Side-chain replacements in a nanobody against a DUF4286 protein

The starting design was a 126-residue nanobody modelled against a DUF4286 domain-containing protein from the Bacteroidota/Chlorobiota group, where it lay across a surface of helices and strands. All structures and changes in binding described here came from computation, with none measured in the laboratory.

Target sequence: MVLYNVTVGIDIDVEEEWLNWMREHHIPAVMNTGMFIEHKIFKVLSQEEEQSVSYSIQYFAENIDKVVEYLNSYAPPLVEAHRARYKDRHVAFRTLLEEVQ

Starting nanobody: EVQLVESGGGVVQPGGSLRLSCAASGFTLSSYFMYWYRQAAGIERELIASILPNGKTLYVDSVKGRFTISRDNSENTMYLQMNSLRAEDTGLYYCARPPRPGIVFPRGDPTDQAYWGQGTLVTVSS

Computed backbone of the complex, before any changes:
């Protein structure tokens, strides 16, 4: 199992709107690529910033080849859609994790 | 200190070939997702190819089948073999490393956290 984790820091004054958009539009669009079998979204409990909050959006894939196909074939318009909507209101970074047995 | 040095750029006719090198120092190149970007005049840098620590490679559609990314771990050097070059391939070519192992840069993502080389110029002219 491979985890494609997206950590998003989002400005607190757009947090509620961003969550609604993530749940109703963006996460479904990512899942509809067929590359991931499950997703979860978590709010980061520790707070280092007064004006922003952080979330972990986790997309689970069967293997690394699925994530590679996503990154190459599907990711560009999806990453751009999020970036364009929340420009200057967010930061994001992405990590790729492999399940340890 | 982390350092990336690109080389191998030059002037070539359409249909020609070039091989770019990215010599890395201050880190183990094979521990990172490594990237090639290019920048045409007046355009933002665009991701064109990457190589994962396990050796898997990614290419954007515009270069797929024409460009091949590879690395030599003993020389701590990454390469970009460019074949069937076109005028639209003209630009400044950069290699890039993420700030930490495990971080990936999807196409179109801001790369202000990356380590960059100085770039090597490729000119494809008829």
């Amino acid at each position: 199992m491979v985890l494609y984790n997206v950590t998003v820091g989002i400005d607190i004054d757009v947090e509620e709107e961003w969550l609604n958009w993530m749940r109703e539009h963006h996460i479904p669009a990512v899942m509809n690529t067929g590359m991931f079998i499950e997703h979860k979204i978590f709010k980061v409990l520790s707070q280092e910033e007064e004006q922003s909050v952080s979330y972990s959006i986790q997309y689970f894939a069967e293997n690394i080849d699925k994530v590679v196909e996503y990154l190459n074939s599907y990711a560009p318009p999806l990453v751009e859609a999020h970036r364009a909507r929340y420009k200057d209101r967010h930061v994001a970074f992405r990590t790729l994790l492999e399940e340890v047995q | 200190e982390v350092q990336l040095v690109e080389s191998g750029g030059g002037v070539v006719q359409p249909g020609g070939s070039l091989r770019l090198s990215c010599a890395a120092s201050g880190f183990t190149l094979s521990s990172y997702f490594m990237y090639w970007y290019r920048q045409a005049a007046g355009i933002e840098r665009e991701l064109i190819a990457s190589i994962l620590p396990n050796g898997k490679t990614l290419y954007v559609d515009s270069v797929k089948g024409r460009f091949t990314i590879s690395r030599d771990n003993s020389e701590n050097t990454m390469y970009l073999q460019m074949n069937s070059l076109r005028a639209e391939d003209t630009g400044l070519y950069y290699c890039a490393r993420p700030p930490r192992p495990g971080i990936v840069f999807p196409r179109g993502d801001p790369t202000d956290q990356a380590y960059w080389g100085q770039g090597t110029l490729v000119t494809v002219s008829s």

Residues are numbered sequentially along each chain, without an antibody numbering scheme. The binder's CDR3 ran alongside a target strand, with Gly102 and Val104 making backbone hydrogen bonds to target Leu96 and Arg94, respectively. Val104 also packed against both. Further along the loop, Pro106 nestled among target Leu71, Val79 and Arg94, Arg107 rested on target Pro76, Asp109 formed a salt bridge with target Arg94, and Pro110 lay against target Arg83.

From CDR1, Phe33 reached target Leu96. CDR2 faced a helix, where Lys56 touched target Ile64 and formed a salt bridge with target Asp65, while Leu58 covered target Val68 and Asn72. This design served as the first template, the running best against which each mutant was compared.

1. V104Y made the modelled interaction much weaker. The binder's valine had fitted against target Arg94 and Leu96, and the mutant could not be placed with confidence. Backbone hydrogen bonds hold two chains close together, so there was probably too little room for a tyrosine ring.

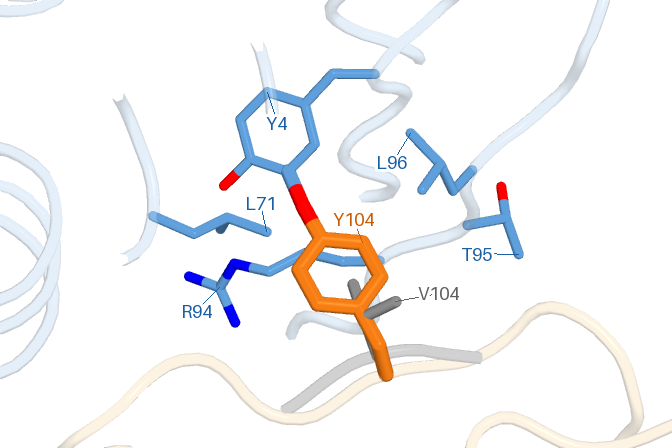
V104Y is shown near target Tyr4, Leu71, Arg94 and Leu96, with the old side chain gray, the new one orange and target residues blue. These views use one predicted model apiece and draw its polar contacts as dashes; the text follows the consensus of the predictions, so the two can differ.

2. With L58F/V104F, predicted binding fell sharply. Aromatic rings replaced the aliphatic side chains facing target Val68 and Asn72 on the helix and Arg94 and Leu96 on the strand, and no reliable pose emerged. Crowding at binder position 104 would agree with the first mutant, although either replacement could have contributed.

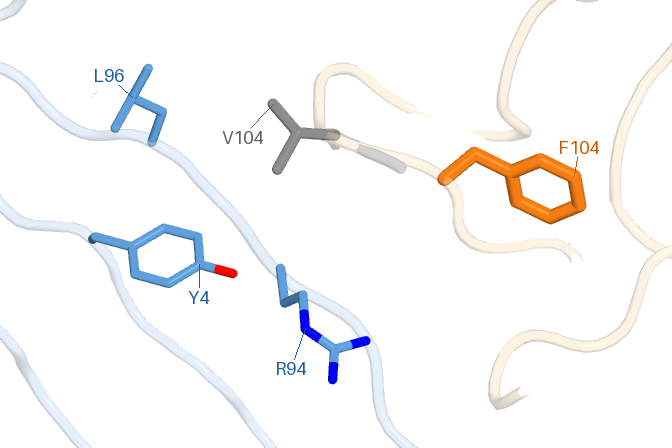
V104F is laid onto the template's pose beside target Tyr4, Arg94 and Leu96.

3. Y59D/V104Q greatly weakened the computed interaction and left the binding geometry uncertain. Binder Tyr59 had only grazed target Asn72, whereas Val104 was closely engaged with the target strand. A longer, polar glutamine may be ill suited to packing beside target Leu96, but its effect was not separated from that of the new aspartate.

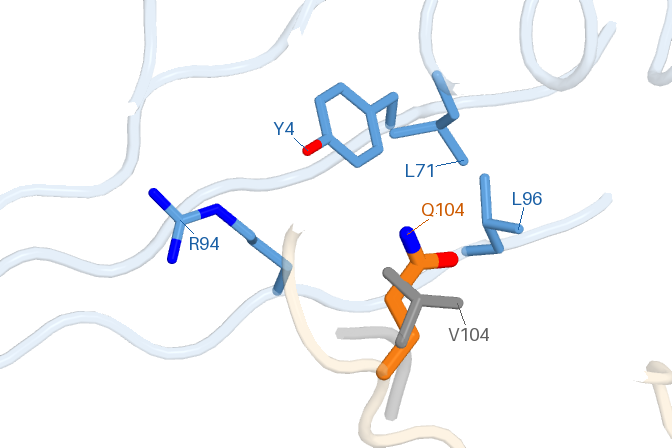
V104Q appears with target Tyr4, Leu71, Arg94 and Leu96.

4. R107E gave a weaker modelled interaction. The binder's arginine had leaned on target Pro76, and glutamate both shortened the side chain and reversed its charge. Without a dependable pose, lost packing and unfavorable electrostatics both remained possible explanations.

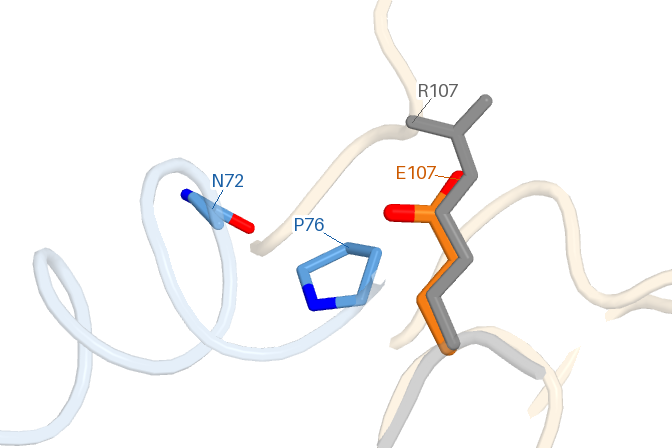
R107E is drawn beside target Asn72 and Pro76.

5. After P106K, predicted binding was far weaker, and the model settled on no convincing arrangement. The binder's proline had sat among target Leu71, Val79 and Arg94. Lysine probably brought a positive charge into largely hydrophobic surroundings beside an arginine, while also removing proline's restraint on the loop.

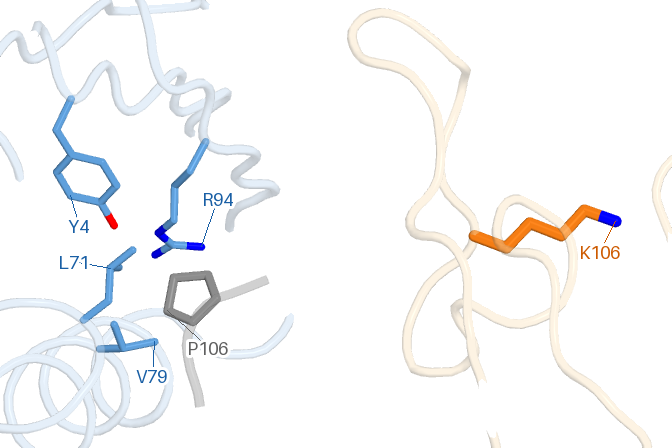
P106K is overlaid on the template's pose among target Tyr4, Leu71, Val79 and Arg94.

6. V104I/G108D weakened the modelled interaction. Isoleucine added just one carbon to the side chain facing target Arg94 and Leu96, while aspartate replaced a glycine that had brushed target Arg83. The mutant's placement was uncertain. The loss was smaller than in the earlier mutants at binder position 104, perhaps because isoleucine resembles valine, though the two replacements were not tested apart.

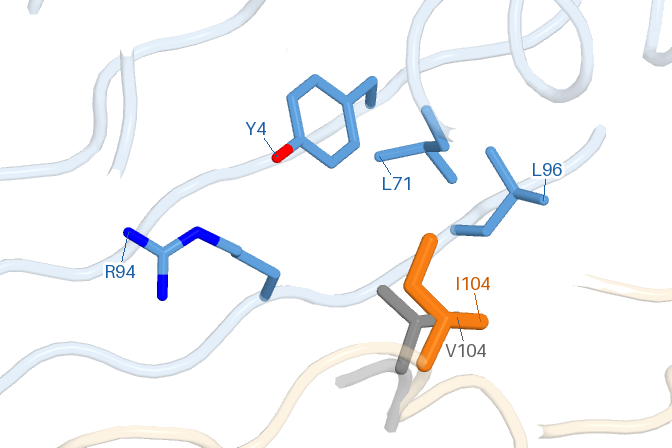
V104I is shown among target Tyr4, Leu71, Arg94 and Leu96.

7. L58Y made the modelled interaction much stronger. Leucine had packed against target Val68 and Asn72; tyrosine kept the Val68 contact and added a hydrogen bond to target Asp65. It seems to suit this helix by offering a ring to the hydrophobic residue and a hydroxyl to the nearby acid. Elsewhere, binder Gln113 gained a hydrogen bond to the backbone of target Ala92. This mutant became the template.

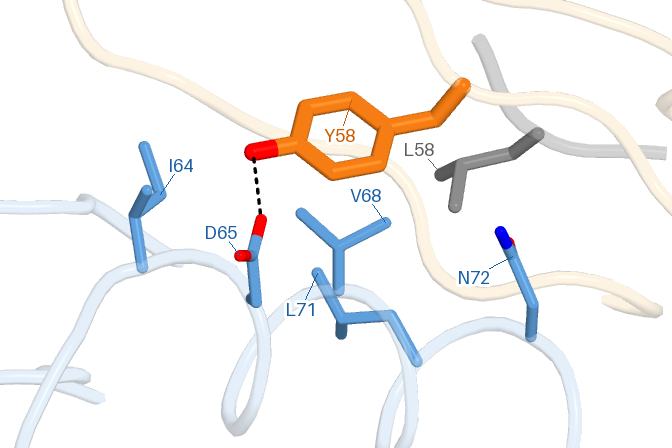
L58Y is seen with target Ile64, Asp65, Val68, Leu71 and Asn72.

8. R107A/P110D reduced predicted binding. In the new template, binder Arg107 made hydrogen bonds to the backbones of target Leu71 and Asn72 and packed against Asn72 and Pro76. Alanine kept the Leu71 bond and the Asn72 packing but lost the rest. At binder position 110, aspartate scarcely reached target Arg83, on which proline had rested. Placing an acid near an arginine had therefore not produced a salt bridge.

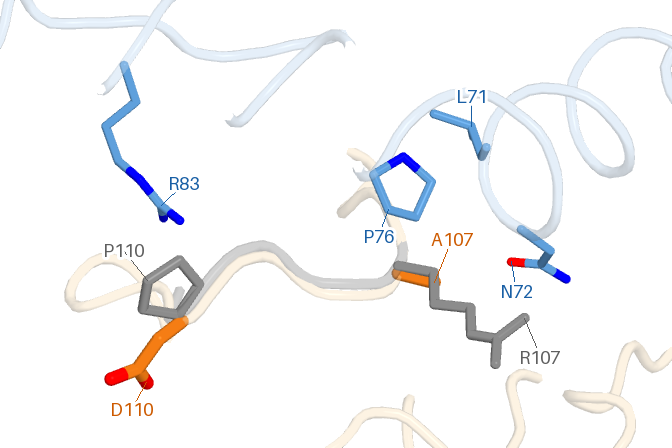
R107A/P110D is pictured with target Leu71, Asn72, Pro76 and Arg83.

9. For K56V/V104Y, the computed interaction was far weaker, with no trustworthy pose. Valine cannot form the salt bridge that binder Lys56 had made with target Asp65. However, V104Y alone had already been very damaging, so this pair revealed little about the lysine's own worth.

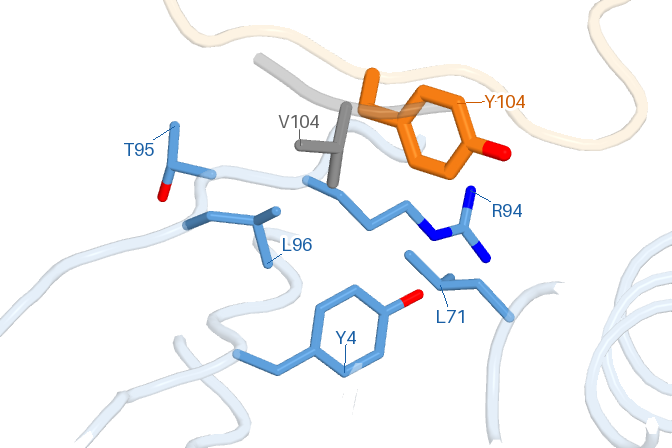
V104Y is drawn with target Tyr4, Leu71, Arg94, Thr95 and Leu96.

10. Y58L/R107S caused a large drop in predicted binding, and the complex could not be modelled confidently. Returning to leucine removed the hydroxyl that bonded to target Asp65, undoing the earlier gain. Serine was probably also too short to reproduce arginine's reach across target Asn72 and Pro76.

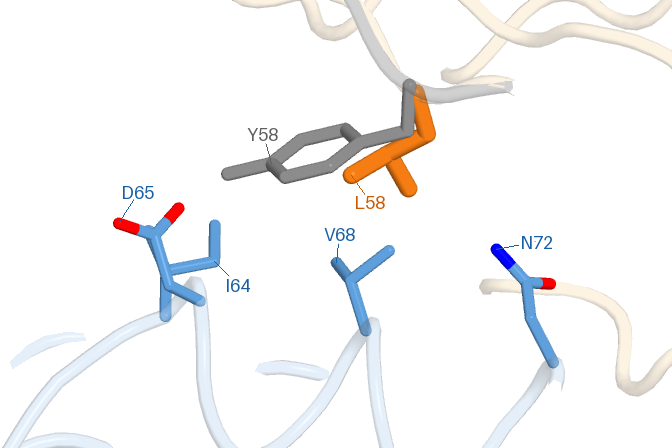
Y58L is superimposed on the template's pose near target Ile64, Asp65, Val68 and Asn72.

11. Y59T/R107I left the modelled interaction much weaker. Isoleucine packed against target Leu71 and Asn72 but lost arginine's hydrogen bonds to them and its contact with Pro76. Binder Pro110 also parted from target Arg83, and binder Gln113 from target Ala92, suggesting that CDR3 had shifted. Neither residue at binder position 59 touched the target consistently, although an indirect effect there remained possible.

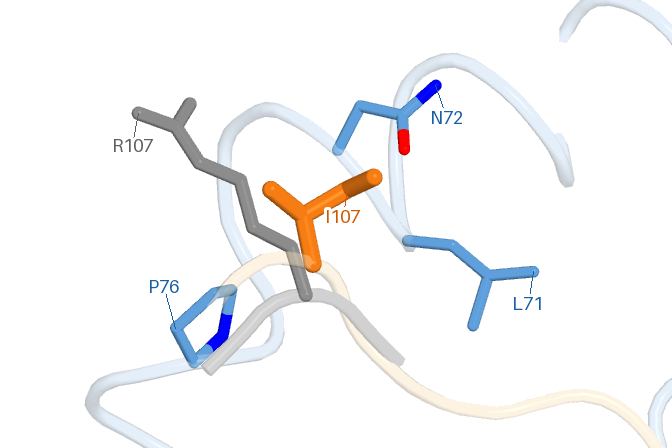
R107I appears alongside target Leu71, Asn72 and Pro76.

12. With L52T/Y59F, the modelled interaction grew stronger. Binder Leu52 had packed against target Ile64; the smaller threonine hardly touched it, and binder Phe33 now packed there instead. Threonine may have made room for that ring. Binder position 59 still had no steady target contact, but neither replacement could be credited alone. Both were carried forward into the template.

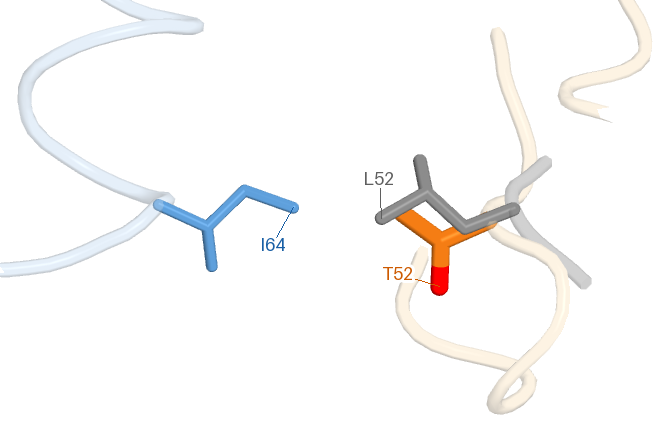
L52T is shown next to target Ile64.

13. F33V sharply weakened predicted binding. The binder's phenylalanine had spanned target Ile64 on the helix and Leu96 on the strand, while valine maintained contact with neither, probably for lack of reach. Gains elsewhere, including a salt bridge from binder Asp109 to target Arg94, did not compensate.

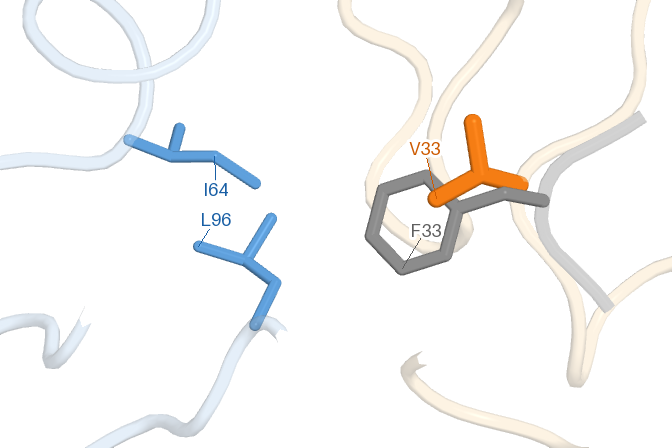
F33V is drawn with target Ile64 and Leu96.

14. K56Y/I103S produced a much weaker computed interaction. The new tyrosine packed against target Asp65 and Val68 in place of lysine's salt bridge, and binder Tyr58 lost its contacts with both, moving to target Asn72. The two tyrosines may have competed for one patch. Serine still touched target Phe93, as isoleucine had, but its smaller, polar side chain may have added to the loss.

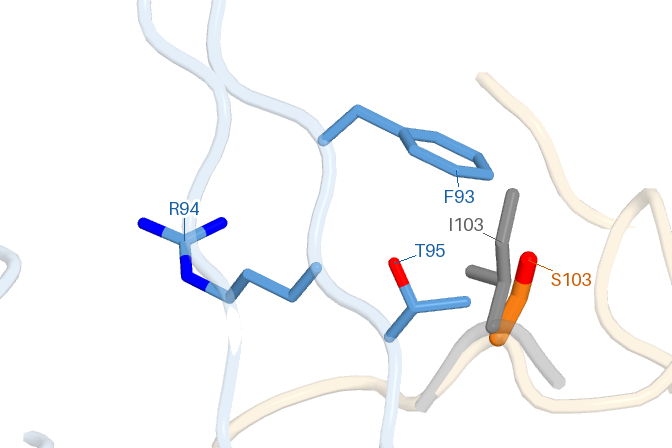
I103S is pictured near target Phe93, Arg94 and Thr95.

15. Under Y58F/I103T, predicted binding weakened. Phenylalanine stayed against target Val68 but lost tyrosine's hydrogen bond and packing with Asp65. Threonine gave up isoleucine's contact with target Phe93 and only skimmed Arg94 and Thr95. A polar and a hydrophobic interaction thus disappeared together, and either could have mattered.

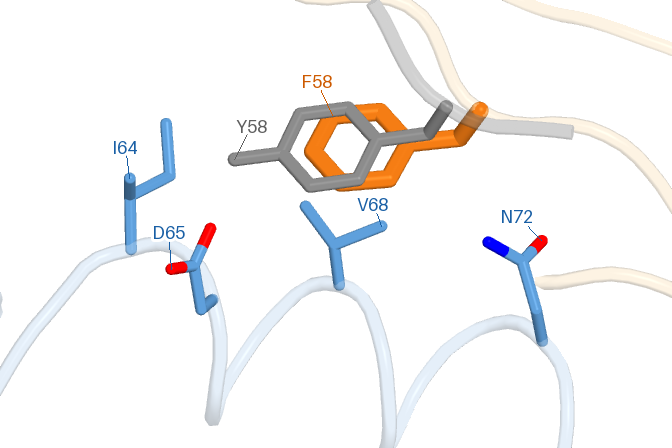
Y58F is shown beside target Ile64, Asp65, Val68 and Asn72.

16. Y58F alone also made the modelled interaction weaker. The ring packed against target Val68 and Asn72 but had no hydroxyl to offer Asp65. Because that group was the only chemical difference, this comparison gave the clearest support for the value of the hydrogen bond.

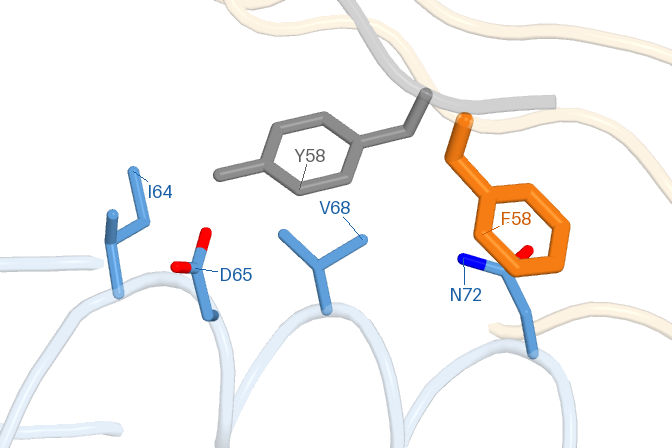
The single replacement Y58F appears with target Ile64, Asp65, Val68 and Asn72.

17. Q113L lowered predicted binding steeply. The binder's glutamine had hydrogen-bonded to the backbone of target Ala92, whereas leucine found no lasting contact. Binder Tyr58 also lost its packing against target Asp65. The exposed target backbone probably needs a polar partner, which leucine's side chain cannot supply.

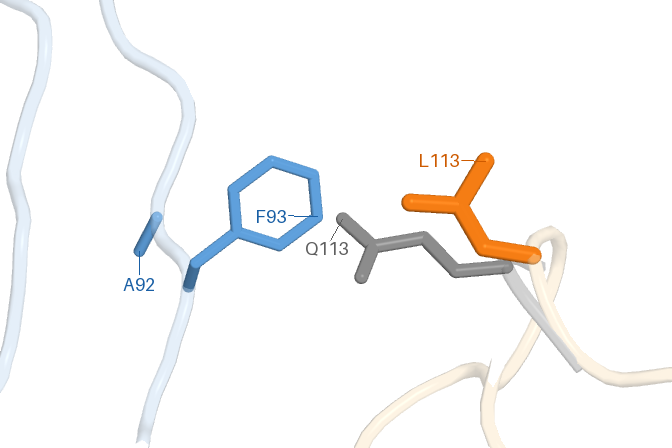
Q113L is drawn near target Ala92 and Phe93.

The best design overall was mutant 12, carrying L52T/L58Y/Y59F relative to the start. Its predicted interaction was much stronger than that of the starting nanobody, and its interface was modelled with confidence.

Final nanobody: EVQLVESGGGVVQPGGSLRLSCAASGFTLSSYFMYWYRQAAGIERELIASITPNGKTYFVDSVKGRFTISRDNSENTMYLQMNSLRAEDTGLYYCARPPRPGIVFPRGDPTDQAYWGQGTLVTVSS

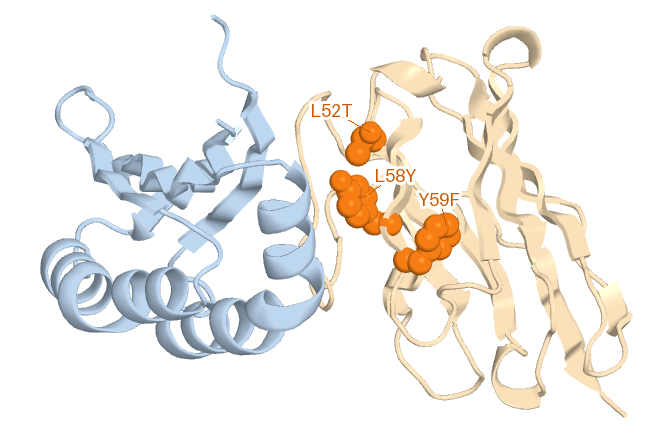
The whole final complex is shown with the target pale blue, the binder pale orange and the side chains that differ from the start as orange spheres.

Along the target's strands, the predictions favor a CDR3 that pairs its backbone through Gly102 and Val104 and keeps its closely fitted side chains compact. Valine suits binder position 104, against target Tyr4, Leu71, Arg94 and Leu96, and proline suits position 106, against target Leu71, Val79 and Arg94. Long side chains able to form hydrogen bonds, binder Arg107 and Gln113, are preferred for reaching the target backbone at Asn72 and Ala92. Binder Ile103 and Pro110 add packing against target Phe93 and Arg83, though neither was tested alone.

On the helical side, the predictions favor tyrosine at binder position 58, serving both target Val68 and Asp65, with binder Lys56 pairing with the same acid. A large hydrophobic ring at binder position 33 links target Ile64 and Leu96, and binder Thr52 and Phe59 are supported as a pair. The changes to avoid in the binder are aromatic and probably polar residues at 104, lysine at 106, an acidic or shorter residue at 107, a small one at 33, a second tyrosine at 56, and loss of the hydrogen-bonding groups at 58 and 113.